A nanobody against a CheW-like domain, step by step

The target is a CheW-like domain-containing protein from Pseudomonadales. The site lies mostly near its N-terminus, where strands and a short helix present hydrophobic side chains and an aspartate, with a basic stretch alongside.

Target sequence: MDRYFVLPFWLAGQHVAVSLDSVVRVLPALLWTPLPGAPDTVFGLVNVRGQVLPVVDLARRFAWPAAAPALWQPFLWLKTRQRELLVPVEAVEAAASCAAEDFSPAPHPQVPSAFLKGVVRTAEGLLLIQDVEQVLSDADEERLAEALVLARGAHGSD

Starting nanobody sequence: EVQLVESGGGVVQPGGSLRLSCAASGFTFSNSIMYWYRQAAGIERELIAMITLGGLLAYVDSVKGRFTISRDNSENTMYLQMNSLRAEDTGLYYCAARVKEGGGVNIYWGQGTLVTVSS

Structure prediction before any mutation:
């Protein structure tokens, strides 16, 4: 019987999860440096042991009610097909295992509910699994990539 | 060539301990998600533990508190410390690696190491 793991978290009053396959680590709050030209869904950049990672405003990306950032928000370090990135969240819970039969895949990924990878039935009710590939839109990926190139080029052009 | 080689299996009494190792070669180990699976006779292989690239751990309920997964990226090796072993832990234990290379994701399997908890 196939199983998989999820990492539940809270953001903007939502209790949701991501697949643990997409999680590198959970980090304590970090200060970011703003990146000129970055999309509105990107707070800035953080250097984690020499690796420069964008910090993504997931609540803004998903049009959830925004709350003032807390200084102690944990950061999810996620890996997508295109990049690694950080997402500040309100709280992270212990990783949980799920049987494959309790998982229902989301419908088509291009509809509003398609920010979901699927839904898992738990003893506490339904848990919505966010699709990490939707953390940045294709347009925002392009804008972020351009902003990163310009930041590097501007530094080297003086 | 990718290789995963499990070792450390054997026969042990209930309540005993074993430490399994999974030696990896042929890929960038630090860029992999590592898994332990087990397979009892007549049953499909089941995932029991996982460790992410960055060391975040997860366990199924049946082993939580008794088994500890770890990795040593400098030795390209993953471990499974198994304590308080029970008869139902008997089975063939496999390591698996998920590796993202280029634009694709590959999964690789070891051949397994046998753990027998004698009744």

All structures and outcomes here come from computation, and none is measured in the lab. Numbering is sequential along each chain and follows no antibody scheme. Each step modifies the running best and is compared with it.

The first step is K100Y in CDR3, where the binder's Lys100 hydrogen-bonds to the backbone of target Arg81. The replacement is predicted to be strongly beneficial and becomes the running best. Tyr100 rests against target Lys79 instead, and the binder's Met50 loses contact with target Asp21. Removing a positive charge beside two basic target residues probably helps, and the new packing may contribute.

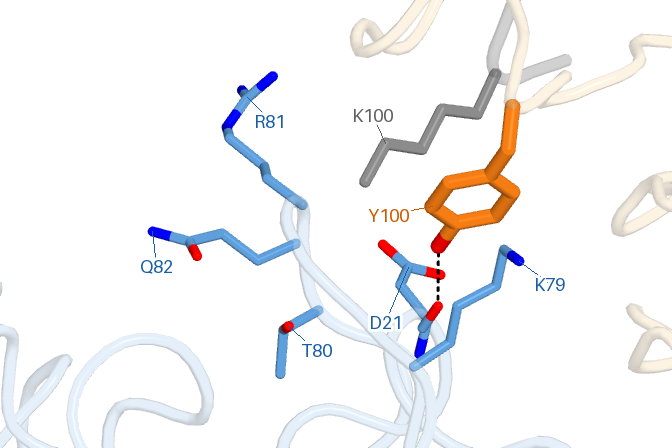
K100Y near target Lys79 and Arg81, with the old side chain gray, the new one orange and target residues blue. Throughout, dashed lines are the polar contacts of just the one model drawn; the text follows the consensus of the predictions, so the two can differ.

Next comes T52G+Y100K. In CDR2, Thr52 packs against target Leu20 and Val23 and hydrogen-bonds to the Val24 backbone, while Tyr100 lies against target Lys79. The pair is predicted to be strongly deleterious, and no reliable binding pose emerges. It undoes the previous gain while removing the threonine side chain, so the cost of T52G alone is unknown.

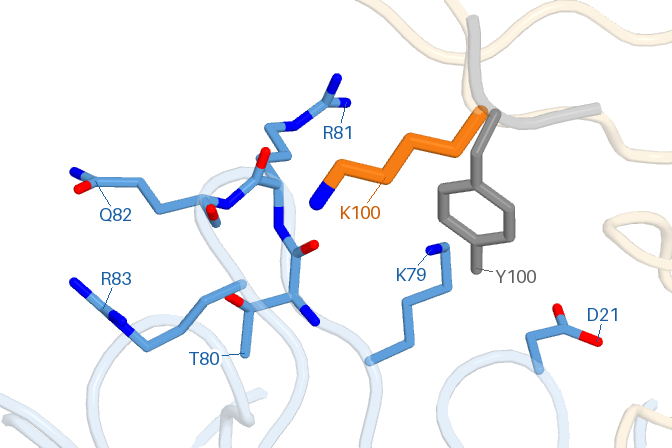
Y100K laid onto the earlier pose, near target Lys79, Arg81 and Arg83.

M50Y changes a CDR2 methionine that sits against target Phe5 and Leu20. The predicted effect is strongly deleterious. The nanobody can no longer be placed with confidence, perhaps because a rigid ring cannot fit where the flexible methionine does.

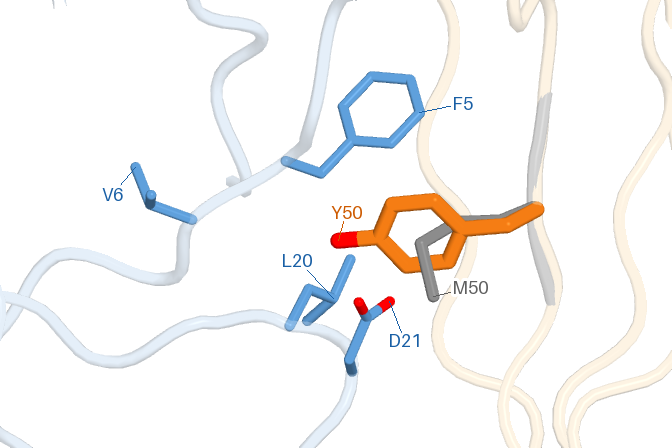
M50Y laid onto the earlier pose, with target Phe5, Leu20 and Asp21.

G54W replaces a CDR2 glycine whose backbone hydrogen-bonds to target Arg25 and to the backbone of target Val24. This is predicted to be highly deleterious, leaving the pose uncertain. Such a close approach of two backbones probably leaves little room for tryptophan.

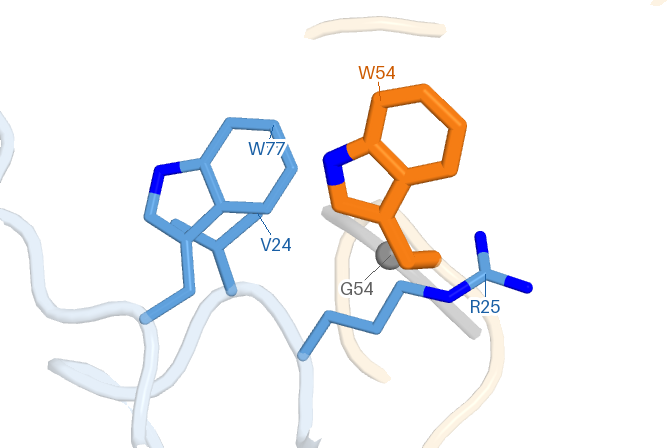
G54W with target Val24, Arg25 and Trp77.

R98G removes the CDR3 side chain that lies against target Asp21. A strongly deleterious effect is predicted, with no dependable pose. Glycine offers neither packing nor a positive charge to the aspartate, and it may also loosen the loop.

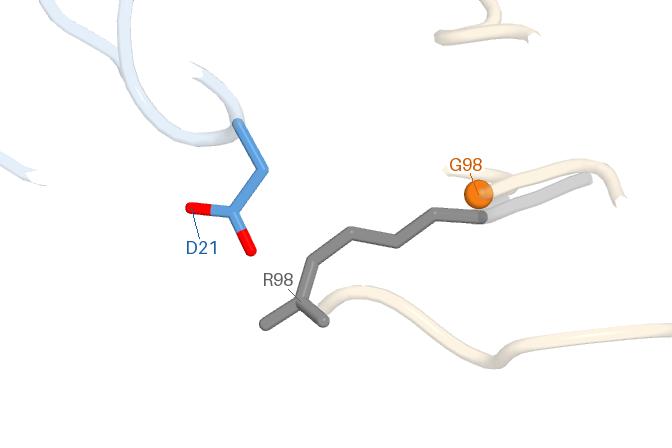
R98G beside target Asp21.

I33F+L53S alters Ile33 in CDR1, which touches target Asp21, and Leu53 in CDR2, which touches target Val24 and Lys79. The pair is predicted to be beneficial and is carried forward. Phe33 spreads across target Asp21, Ser22, Val23 and Val24, while Ser53 only grazes Val24. Elsewhere in the binder, the Asn31 backbone gains a hydrogen bond to target Lys79, and Thr52 loses contact with target Leu20. The gain could come from either replacement or both.

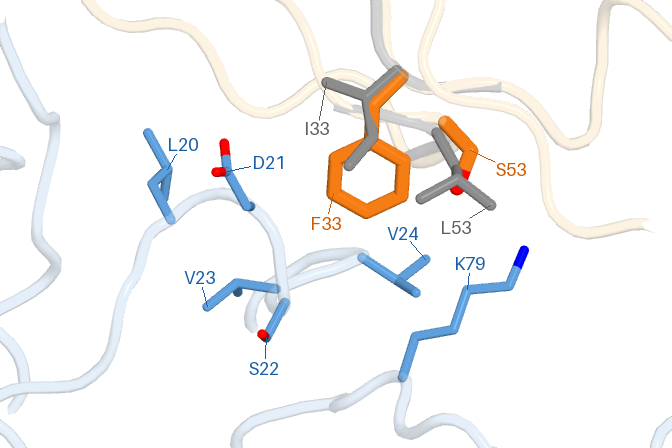
I33F+L53S with target Leu20 through Val24 and Lys79.

R98H puts histidine in place of the arginine lying against target Asp21. It is predicted to be strongly deleterious. The nanobody adopts a different pose, in which His98 hydrogen-bonds to target Ser104 and packs against it and Val119. Histidine is shorter and mostly uncharged, so this result and R98G suggest that the original pose depends on arginine's reach and charge.

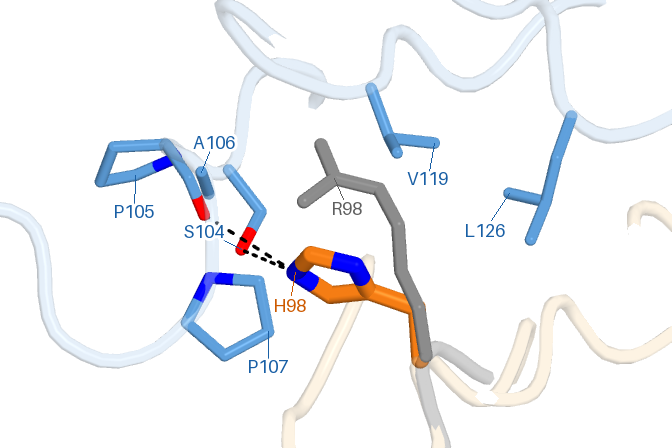
R98H with the old binder laid onto the new pose, near target Ser104 and Val119.

S53D places an acid where the binder's serine lightly brushes target Val24. The replacement is predicted to be neutral, and Ser53 stays. Asp53 packs against target Val24 and forms a salt bridge with Lys79, while the binder's Tyr100 gains a hydrogen bond to the backbone of target Asp21. These added contacts bring no clear gain, possibly because stripping water from the charged groups offsets their attraction.

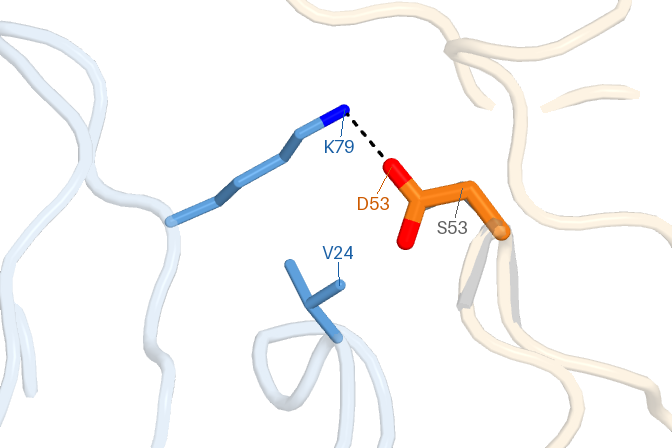
S53D with target Val24 and Lys79.

F33A trims away the binder ring that spans target Asp21 through Val24. The prediction is beneficial, and Ala33 joins the running best. It makes no persistent contact with the target. The binder's Thr52 regains target Leu20, while its Leu56 loses target Val23. The contacts do not readily explain the gain, although a small residue here may let CDR2 settle better. The result also cautions against crediting phenylalanine for the earlier paired gain.

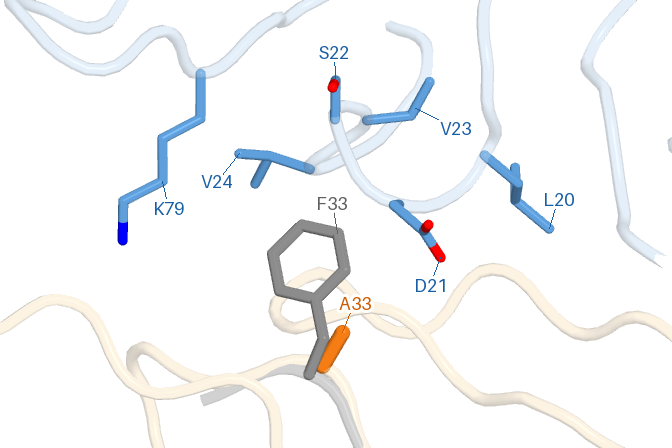
F33A with target Leu20 through Val24 and Lys79.

In M50S+S53K, the binder gives up the methionine against target Phe5 and Leu20 and the serine at the edge of target Val24. The combination is predicted to be strongly deleterious and yields no trustworthy pose. Serine may leave the hydrophobic patch poorly covered, and lysine may repel target Lys79, but the effects cannot be separated.

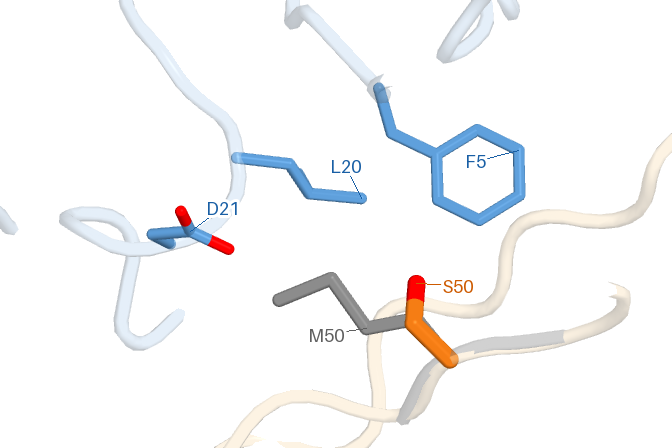
M50S laid onto the earlier pose, with target Phe5, Leu20 and Asp21.

Y35R+M50K changes that same methionine together with Tyr35 of CDR1, which hydrogen-bonds to target Asp21. Here too the predicted outcome is strongly deleterious, and the pose is unresolved. Although an aspartate is nearby, two more positive charges may crowd the binder's Arg98, and lysine is probably a poor partner for target Phe5 and Leu20.

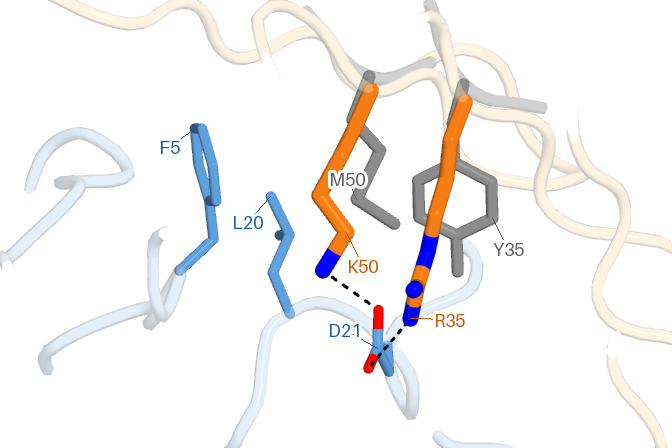
Y35R+M50K with target Phe5, Leu20 and Asp21.

Y100Q+G103E acts on CDR3, where Tyr100 leans on target Lys79 and Gly103 just reaches target Arg81. The pair is predicted to be neutral and is not kept. Gln100 hydrogen-bonds to the Arg81 backbone, as the original lysine does, and Glu103 remains marginal. This suggests that losing the positive charge at position 100 matters more than gaining a ring, though Glu103 could be masking a loss.

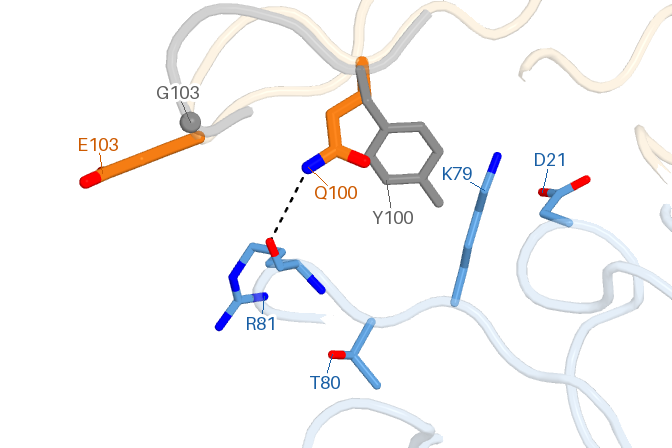
Y100Q+G103E near target Lys79, Thr80 and Arg81.

S53I+A58F enlarges two CDR2 residues: Ser53, which skims target Val24, and Ala58, which sits against target Phe5. Together they are predicted to be highly deleterious, with no well-defined pose. A ring at position 58 may collide with Phe5, but the isoleucine could also contribute.

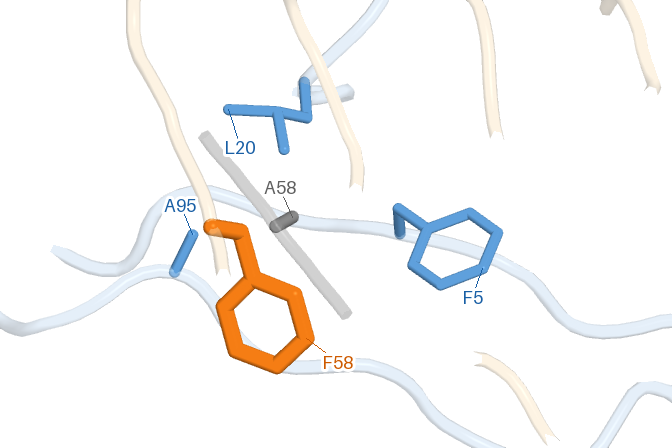
A58F with target Phe5, Leu20 and Ala95.

A58R changes only the binder alanine facing target Phe5. It is predicted to be strongly deleterious, and the nanobody's placement becomes uncertain. With position 58 now isolated, the likely reading is that a long, charged side chain does not suit this close hydrophobic contact.

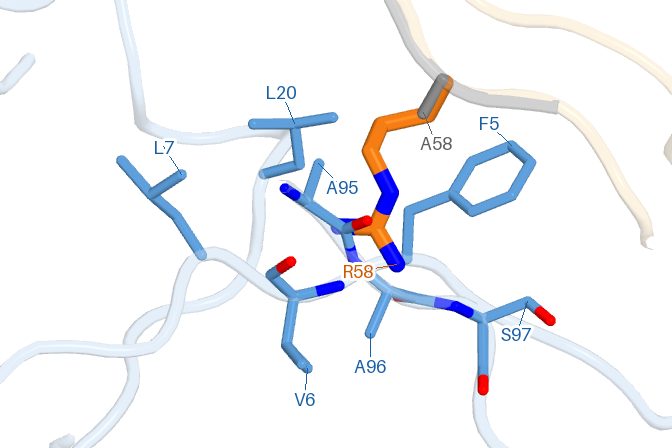
A58R laid onto the earlier pose, near target Phe5, Leu7 and Ala95.

M50S+T52G shrinks two CDR2 residues that between them cover target Phe5, Leu20 and Val23 and hydrogen-bond to the Val24 backbone. The prediction is again strongly deleterious, without a convincing pose. Much of the central packing is presumably lost, although neither replacement is tested alone.

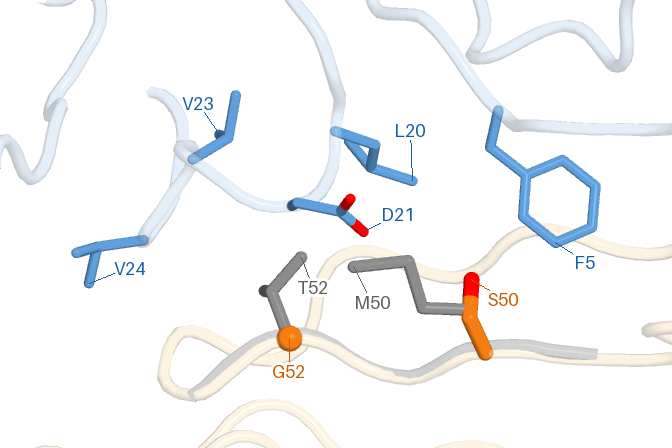
M50S+T52G laid onto the earlier pose, with target Phe5, Leu20, Val23 and Val24.

Y35N+A58S changes the binder tyrosine that hydrogen-bonds to target Asp21 and the alanine against target Phe5. This step is predicted to be strongly deleterious, and no pose can be trusted. Asparagine may be too short to reach the aspartate, and serine brings a hydroxyl to a nonpolar contact. Either could be responsible.

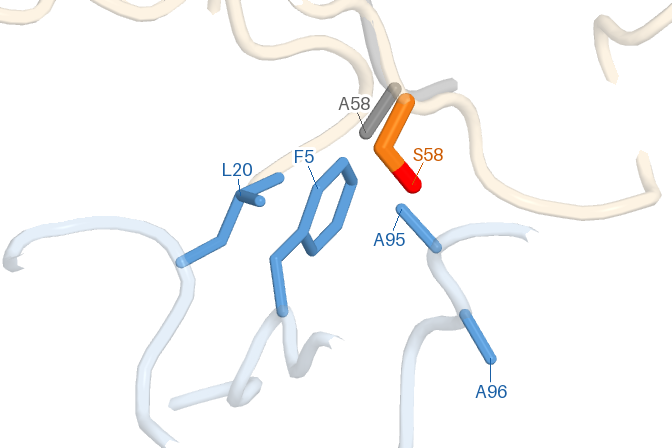
A58S with target Phe5, Leu20 and Ala95.

The best design overall is I33A+L53S+K100Y relative to the start, a combination predicted to be strongly beneficial and modelled with a confident interface.

Final nanobody sequence: EVQLVESGGGVVQPGGSLRLSCAASGFTFSNSAMYWYRQAAGIERELIAMITSGGLLAYVDSVKGRFTISRDNSENTMYLQMNSLRAEDTGLYYCAARVYEGGGVNIYWGQGTLVTVSS

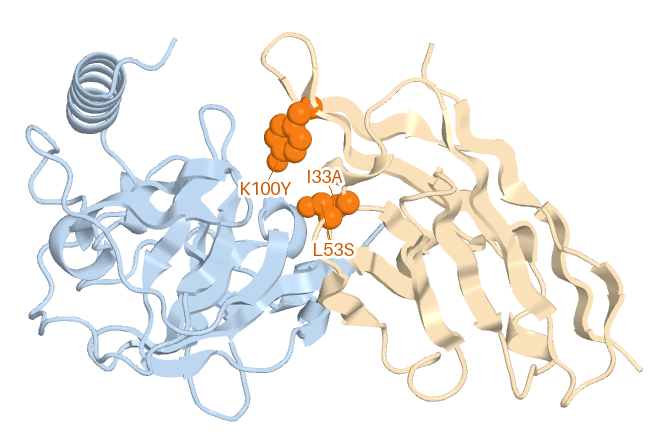
The whole final complex, with the target pale blue, the binder pale orange and the side chains that differ from the start as orange spheres.

The predictions favor a binder that covers the target's hydrophobic patch with modestly sized side chains. The binder's Met50 and Ala58 meet target Phe5, as do the untested framework residues Leu47 and Val60. Its Thr52 packs against target Leu20 and Val23, and both Thr52 and Gly54 hydrogen-bond to the backbone of target Val24. Target Asp21 is best served by a hydrogen bond from Tyr35 and a salt bridge from the long, positive Arg98.

Around this core, the predictions favor a small residue at binder position 33 and an uncharged one at 100, while position 53 accepts serine or aspartate. They argue against bulk at 54 or 58, a ring at 50, shrinking 50 and 52 together, giving up Arg98, and placing lysine beside target Lys79 and Arg81.